Mutating an antibody against a Paenibacillus DUF3221 protein

The target is a DUF3221 domain-containing protein from Paenibacillus: MKPLLLALLIAMAFTTGCTTSSQKAEPQNKEQNNDSEEFRIDEGRIVEKTMRWENTYLVLLIPNLSKEEVMTKTRNQLVEENKEQDIAYYFVDKKLYNTLDIGQQVRVKAELHQLEPYPPIRSAIKLEVLE

The starting antibody Fv, numbered sequentially along each chain, is: VH: EVQLVESGGGLVQPGGSLRLSCAASGFDLGYYRMHWVRQAPGKGLEWVAYINLFVGSTSYADSVKGRFTISADTSKNTAYLQMNSLRAEDTAVYYCARTSISTQGAFEYWGQGTLVTVSS VL: DIQMTQSPSSLSASVGDRVTITCRASQSIGDDLAWYQQKPGKAPKLLIYSATSLQSGVPSRFSGSRSGTDFTLTISSLQPEDFATYYCQQILRRRYTFGQGTKVEIK

Here is the predicted structure of the unmutated complex.
């Protein structure tokens, strides 16, 4: 499945008064048509690097992990143990992807809209390696 | 090689409509944020709009909101700017641009521009 | 809106001169600033991103610096091909405000 088709369907669902399935998580006071000047700022440790589709480079972030946890547990263990945290994939370009390593702590500026598999997929605007 | 080529500019009367195209090559525009930036003759650069098809988001400058619509056709790898209710102040060269996250969101690639003239 | 005030609006300099262009943001934007070069009849070209980072393929005579909300583009030794207009841009927030431009003319 190409992310373009999925993105269009998900964006239409969010902009047309989405179902109750995402109702509790909808942001308060945000403009649905992207008129807001706001982006989200997220932090987490890189747990996985993967390419899902042609030219689709993703990094999986989990907040509040130590580097030791990332280096000693599997990706699936970390996701299962941290389901209550804001776990997400972030789409980045190939050039940045090739410079990133599992275990790095990063800060990501991203679009408020996201694709809604679990974990969700966000579109990164800026990514900064903290440690 | 990344290339952006704008087309569809021309002379139009106030209140008229025009659709600009930005043909992309060397990348799939569905995975990148695409922008329109305009430059009135002898003036500076003004951001107009962007689209991110990957997550389905758009944004517009206040000066064009409600009159302009950014869209894209992934089968043609082309972004569009539909301009309605055109005014003399919309006279400009219109550029499309692509951002890159590896340059921290800066506008890394630009097309050559297409001229729109709104005049009686 | 974040306003970007660029100075000077124009300048003339000789080949080999050190040229400095400044840009002031109306509020803090951190390092979310880019510099562009635009030659007559051409599209802008990215020179500097993140206030100080040199874009690939840009000559090392170009550099950027920041002090608070004041940003500087420096050309250490002006060359004939550097005749252009230069723009700063904030990229912290949507609306992506540009400075009004600085035209550099070679004597």
């Amino acid at each position: 499945m190409k992310p373009l088709l999925l993105a269009l369907l998900i964006a239409m669902a969010f902009t047309t008064g989405c179902t109750t399935s995402s109702q509790k998580a909808e942001p308060q006071n945000k403009e649905q048509n992207n008129d807001s000047e706001e982006f989200r700022i997220d932090e987490g440790r890189i747990v996985e690097k993967t390419m899902r589709w042609e030219n689709t480079y993703l990094v999986l972030l989990i907040p509040n992990l130590s580097k030791e946890e990332v280096m000693t547990k599997t990706r699936n263990q970390l996701v299962e143990e941290n389901k209550e945290q804001d776990i997400a994939y972030y789409f980045v370009d190939k050039k940045l992807y090739n410079t990133l390593d599992i275990g790095q702590q990063v800060r990501v500026k991203a679009e408020l809209h996201q694709l809604e598999p679990y974990p969700p997929i966000r579109s990164a605007i800026k990514l900064e390696v903290l440690e | 090689e990344v290339q952006l080529v704008e087309s569809g500019g021309g002379l139009v009367q106030p209140g008229g409509s025009l659709r600009l195209s930005c043909a992309a090559s060397g990348f799939d525009l569905g995975y990148y944020r695409m922008h329109w930036v305009r430059q009135a003759p002898g003036k500076g650069l003004e951001w107009v709009a962007y689209i991110n098809l990957f997550v389905g988001s758009t944004s517009y400058a206040d000066s064009v909101k409600g009159r302009f619509t950014i869209s894209a056709d992934t089968s043609k790898n082309t972004a569009y700017l539909q301009m309605n209710s055109l005014r003399a102040e919309d006279t400009a060269v219109y550029y499309c641009a692509r951002t890159s996250i590896s340059t921290q969101g800066a506008f890394e690639y630009w097309g050559q521009g297409t001229l729109v003239t709104v005049s009686s | 809106d974040i306003q970007m005030t660029q100075s000077p609006s124009s300048l003339s300099a000789s080949v080999g001169d050190r040229v400095t262009i400044t840009c002031r943001a109306s509020q803090s934007i951190g390092d979310d600033l880019a510099w562009y070069q635009q030659k007559p009849g051409k599209a802008p070209k990215l020179l500097i991103y993140s206030a100080t980072s040199l874009q690939s393929g840009v000559p090392s005579r170009f550099s950027g610096s920041r002090s608070g909300t004041d940003f500087t583009l420096t050309i250490s030794s002006l060359q004939p091909e550097d005749f252009a207009t230069y723009y700063c841009q904030q990229i912290l927030r949507r609306r992506y405000t540009f400075g009004q431009g600085t035209k550099v003319e070679i004597k």

All structures and binding outcomes here are computed, not measured.

What does VH F54I+Q104G do to the interaction with the target? It is predicted to tighten it, and this mutant becomes the baseline. In CDR-H2, isoleucine keeps target F91 and reaches S123, giving up the ring's contacts with P3, L115 and I121. In CDR-H3, glycine loses glutamine's hydrogen bond to the target L127 backbone. The pose shifts, and VL Y96 gains a hydrogen bond to target E38. Neither mutation can be credited alone.

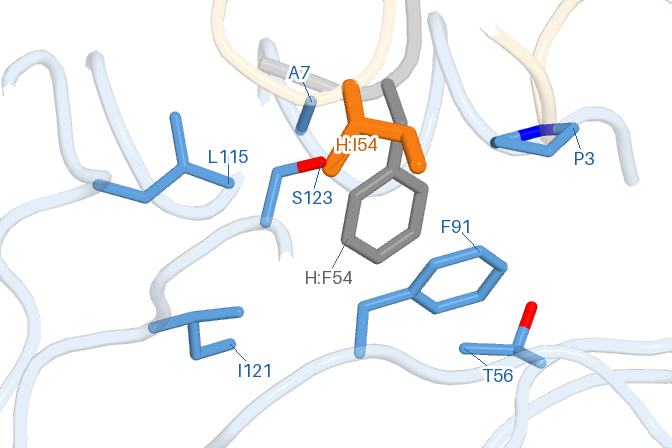
VH F54I near target F91, L115, I121 and S123, with the old side chain gray, the new one orange and target residues blue. Here and below, any dashes link polar atoms that lie close in one sampled model; the text follows the consensus of the predictions, so the two can differ.

Does VL L92V retain, exceed or fall short of the baseline's binding? It falls short in the prediction. This CDR-L3 leucine rests against target F39 while its backbone hydrogen-bonds to K109. Valine hardly reaches either, perhaps because it is shorter and the pose moves.

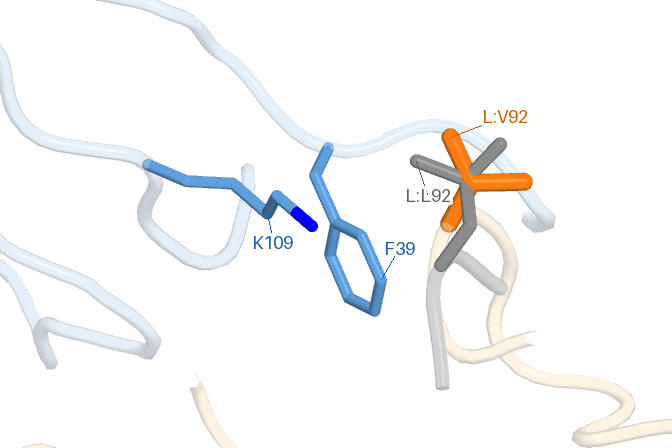
VL L92V beside target F39 and K109.

Does VH G30D+S102A+G104E weaken or strengthen the grip? It weakens the modelled grip greatly. VH D30 meets target P3 and VH E104 forms a salt bridge with target K126, but alanine at CDR-H3 position 102 loses serine's contact with target K95 and its backbone hydrogen bond to D93. A new charge pair is no guarantee of a better interface.

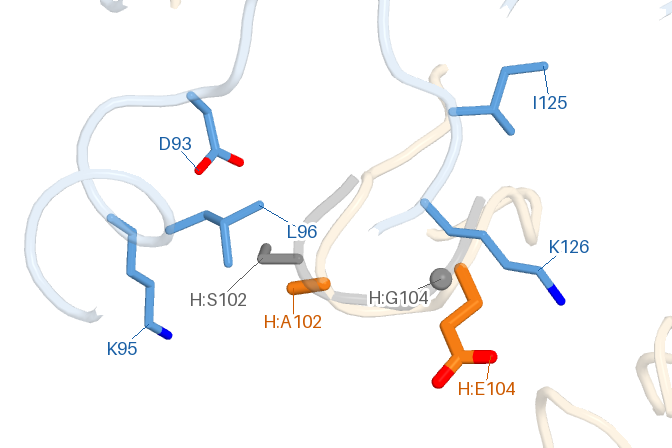
VH G104E+S102A with target D93, K95 and K126.

Is the interaction likely to be reinforced by VH Y31A? No, it is likely left about as it is, and the baseline stays. The CDR-H1 tyrosine hydrogen-bonds to the backbone of target E54 and lies against N55 and F91. Alanine keeps only F91, suggesting that the other contacts add little in this design.

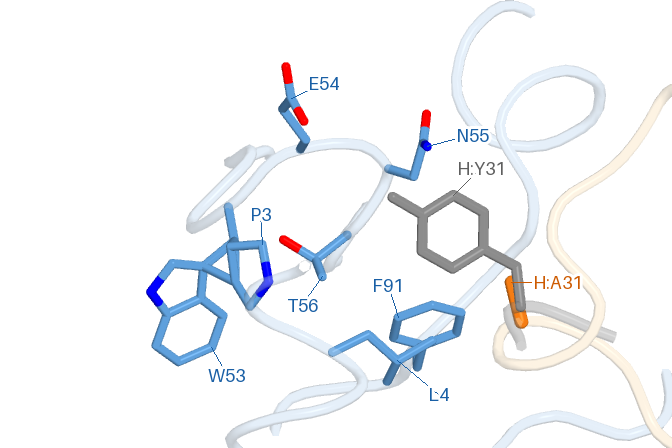
VH Y31A near target E54, N55 and F91.

Does VH Y32K weaken the interaction? Yes, the predicted loss is large. This CDR-H1 tyrosine leans on target D93, whereas lysine only grazes it and forms no salt bridge despite the opposite charge. A flexible chain may be a poor substitute for the ring's broad surface. VL Y96 also loses its bond to target E38.

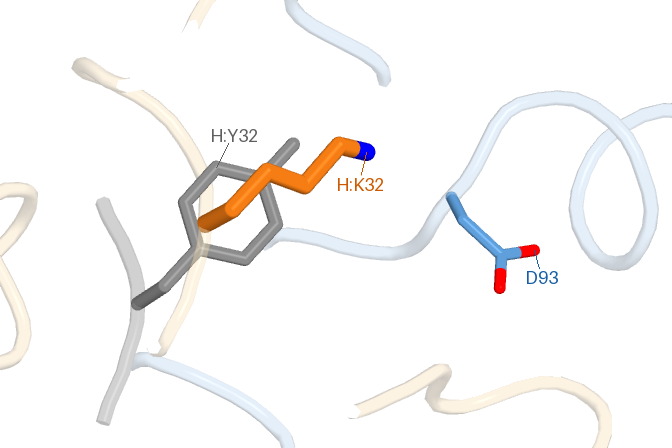
VH Y32K beside target D93.

What does VH L53V+I54V+I101Y do to the interaction? It loosens it severely in the prediction. VH L53 has no stable target contact, and VH I54 touches target F91 and S123. In CDR-H3, I101 nestles among target V92, L96, A124, I125 and K126. Tyrosine may be too bulky there, but the mutant cannot be placed reliably, so that is a guess.

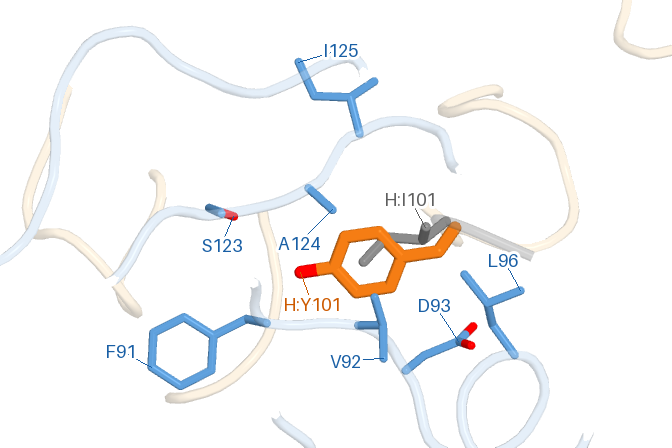
VH I101Y among target V92, L96, A124 and I125.

How does VH Y31M+V55D compare with the baseline? Its predicted binding falls far short. Methionine trades tyrosine's contacts for target T56. The CDR-H2 valine sits against target E111, H113, Q114 and S123, of which aspartate keeps only H113. Neighboring VH S57 loses its hydrogen bond to target E111. An acid near that glutamate is a plausible problem, though it is not tested alone.

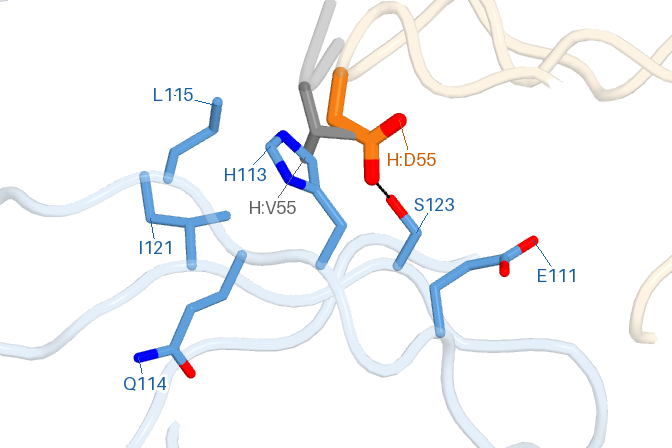
VH V55D near target E111, H113, Q114 and S123.

Does VH Y50R+S102E with VL R93D strengthen or weaken the grip? It is expected to weaken it sharply, and no dependable pose emerges. In the baseline, VH Y50 skims target E111, VH S102 engages target D93 and K95, and VL R93 brushes target E38 and F39. Both new acids would sit near target acids, so repulsion is one possible cause.

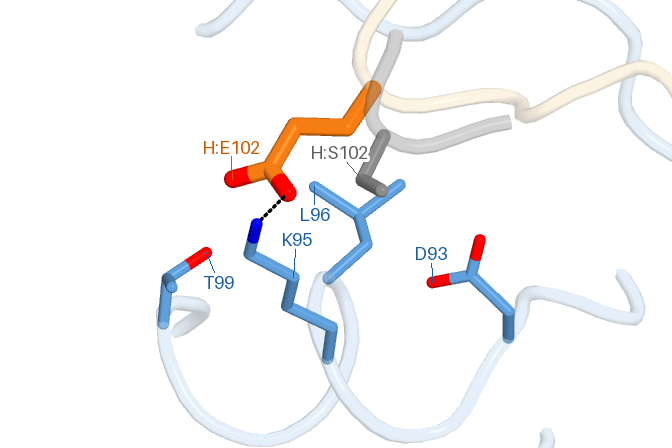
VH S102E near target D93, K95 and L96.

Is VH G30L+V55R likely to reinforce the interaction? No, it is likely to undermine it badly. VH G30 makes no lasting target contact, while arginine replaces the compact valine beside target E111 and H113. Its charge might suit the glutamate, but its length could crowd the site. The pose is too uncertain to tell.

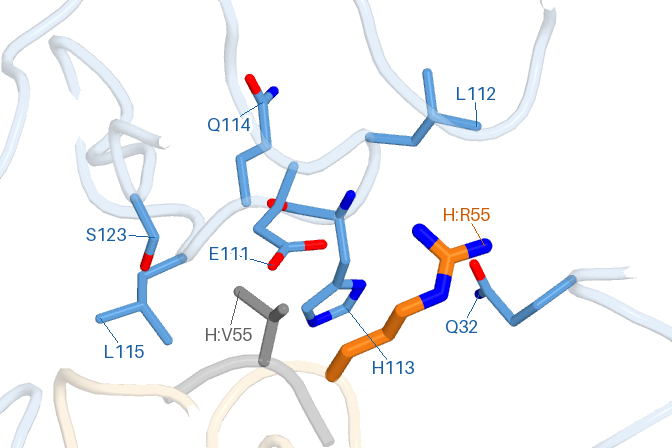
VH V55R near target E111, H113 and L115.

Does VH S102Y+G104K weaken the interaction? Yes, the computed interaction is much weaker. Tyrosine preserves the backbone bond to target D93 and the contact with K95, while the new lysine lies against the like-charged target K126. As the pose shifts, VL L92 leaves target F39 and VL Y96 loses target E38. Extra bulk in CDR-H3 may be displacing the Fv.

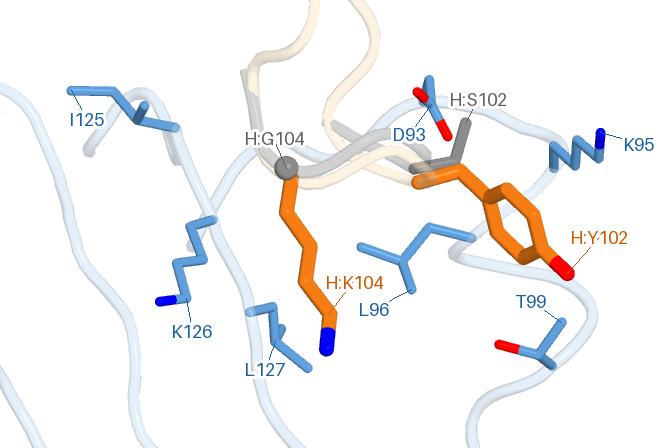
VH S102Y+G104K with target D93, K95 and K126.

What does VH N52D with VL R93L do to the interaction? Nothing notable: predicted binding holds, and the baseline is kept. The CDR-H2 asparagine hydrogen-bonds to target E111 and S123. Aspartate keeps the S123 bond but sets a negative charge beside E111, and VH R33 loses its salt bridge to that glutamate. New contacts may compensate, as VL L93 settles against target E37 and E38, and VH R33 bonds to target S123 and A124.

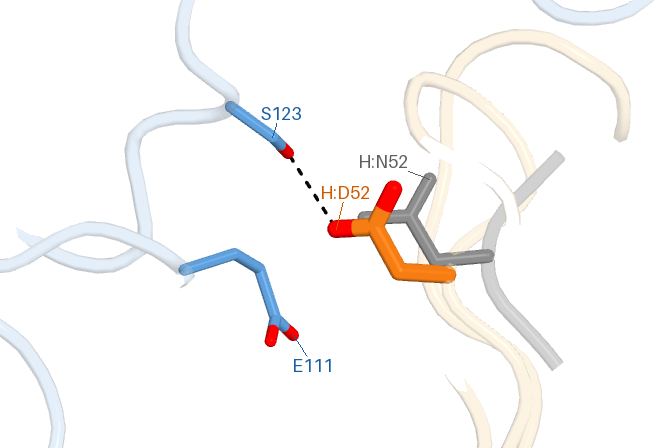
VH N52D beside target E111 and S123.

Does VH I54F+I101V with VL L92V match, exceed or fall short of the baseline? It exceeds it in predicted binding and becomes the new baseline. The restored phenylalanine spreads across target T56, F91, L115 and I121, a largely hydrophobic patch. VH V101 keeps all of isoleucine's contacts, and VH Y50 regains a hydrogen bond to target E111. VL V92 again makes little contact. Since it fared worse alone, the VH mutations probably supply the gain, though their shares are unknown.

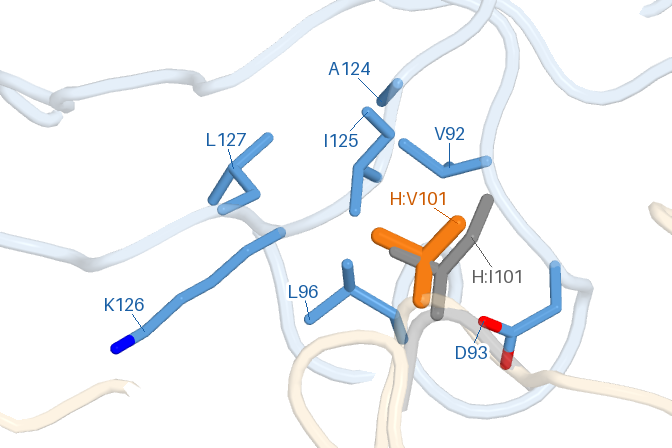
VH I101V among target V92, L96, A124, I125 and K126.

Does VH T99S weaken or strengthen the grip? It strengthens the predicted grip and is carried forward. Neither residue at this CDR-H3 position touches the target consistently, so direct contacts do not explain the result. Removing a methyl group may let the loop settle differently: the pose shifts, VH Y31 meets target N55, and VH R33 bonds to the target S123 backbone.

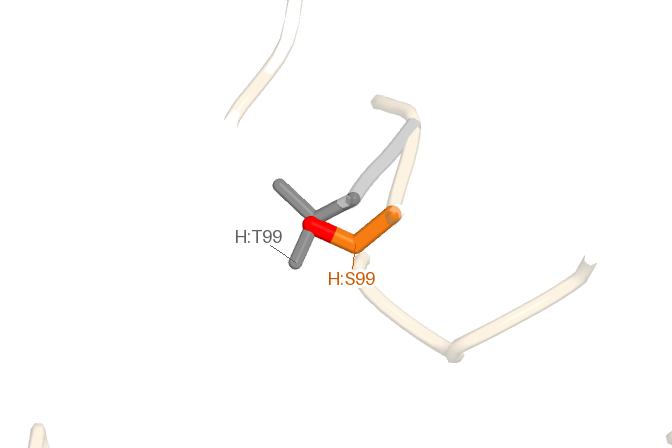
VH T99S, with no target residue close enough to be drawn.

Is the interaction likely to be reinforced by VH Y31G? No, it is likely undermined, so tyrosine stays. The ring now touches target L6, N55 and F91, whereas glycine scarcely reaches F91. VH Y50 also loses target E111. Alanine was tolerated in an earlier baseline, so some side-chain contact with F91, or a less flexible backbone, may matter more than the ring itself.

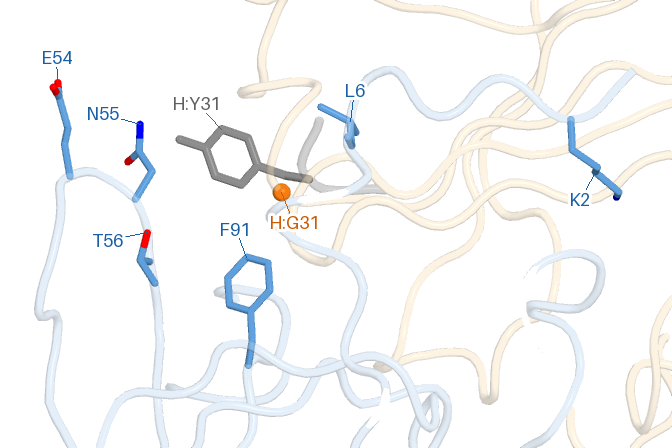
VH Y31G near target L6, N55 and F91.

The best design carries VH T99S+I101V+Q104G and VL L92V, with VH F54 back as it began. It has a confidently modelled interface and far better predicted binding than the start. Its sequence is: VH: EVQLVESGGGLVQPGGSLRLSCAASGFDLGYYRMHWVRQAPGKGLEWVAYINLFVGSTSYADSVKGRFTISADTSKNTAYLQMNSLRAEDTAVYYCARSSVSTGGAFEYWGQGTLVTVSS VL: DIQMTQSPSSLSASVGDRVTITCRASQSIGDDLAWYQQKPGKAPKLLIYSATSLQSGVPSRFSGSRSGTDFTLTISSLQPEDFATYYCQQIVRRRYTFGQGTKVEIK

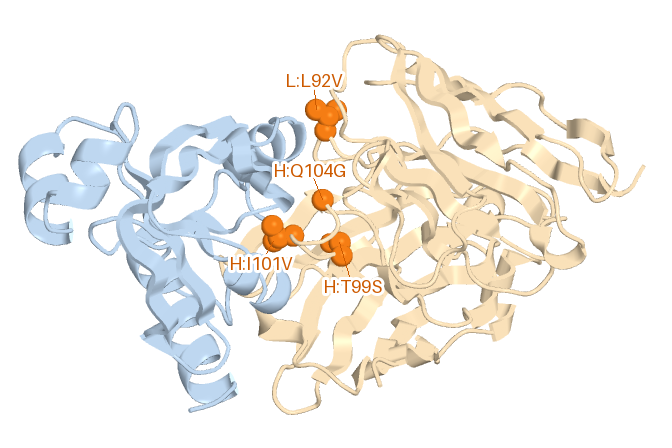
The final complex, with the target pale blue, the binder pale orange and side chains that differ from the start as orange spheres.

The predictions favor a binder that covers two largely hydrophobic patches. VH Y31 and F54 meet the one around target F91, although isoleucine also serves at 54. A branched aliphatic residue at VH 101 fits the one around target V92, L96 and I125. Between them, target E111 and S123 take polar partners: VH R33, Y50, N52 and S57. On the light chain, VL D32 pairs with target K109 and K126, and VL R93 with target E38.

The favored CDR-H3 is compact, with serine at VH 99 and 102 and glycine at 104, and its backbone bonds to target D93 and I125. The predictions argue against glycine at VH 31 and lysine at VH 32. They also discourage charges at VH 55 and 104, replacing VH S102, and tyrosine at VH 101, though these appear only in combined mutants. VL L92V is unfavorable alone despite surviving in the best design.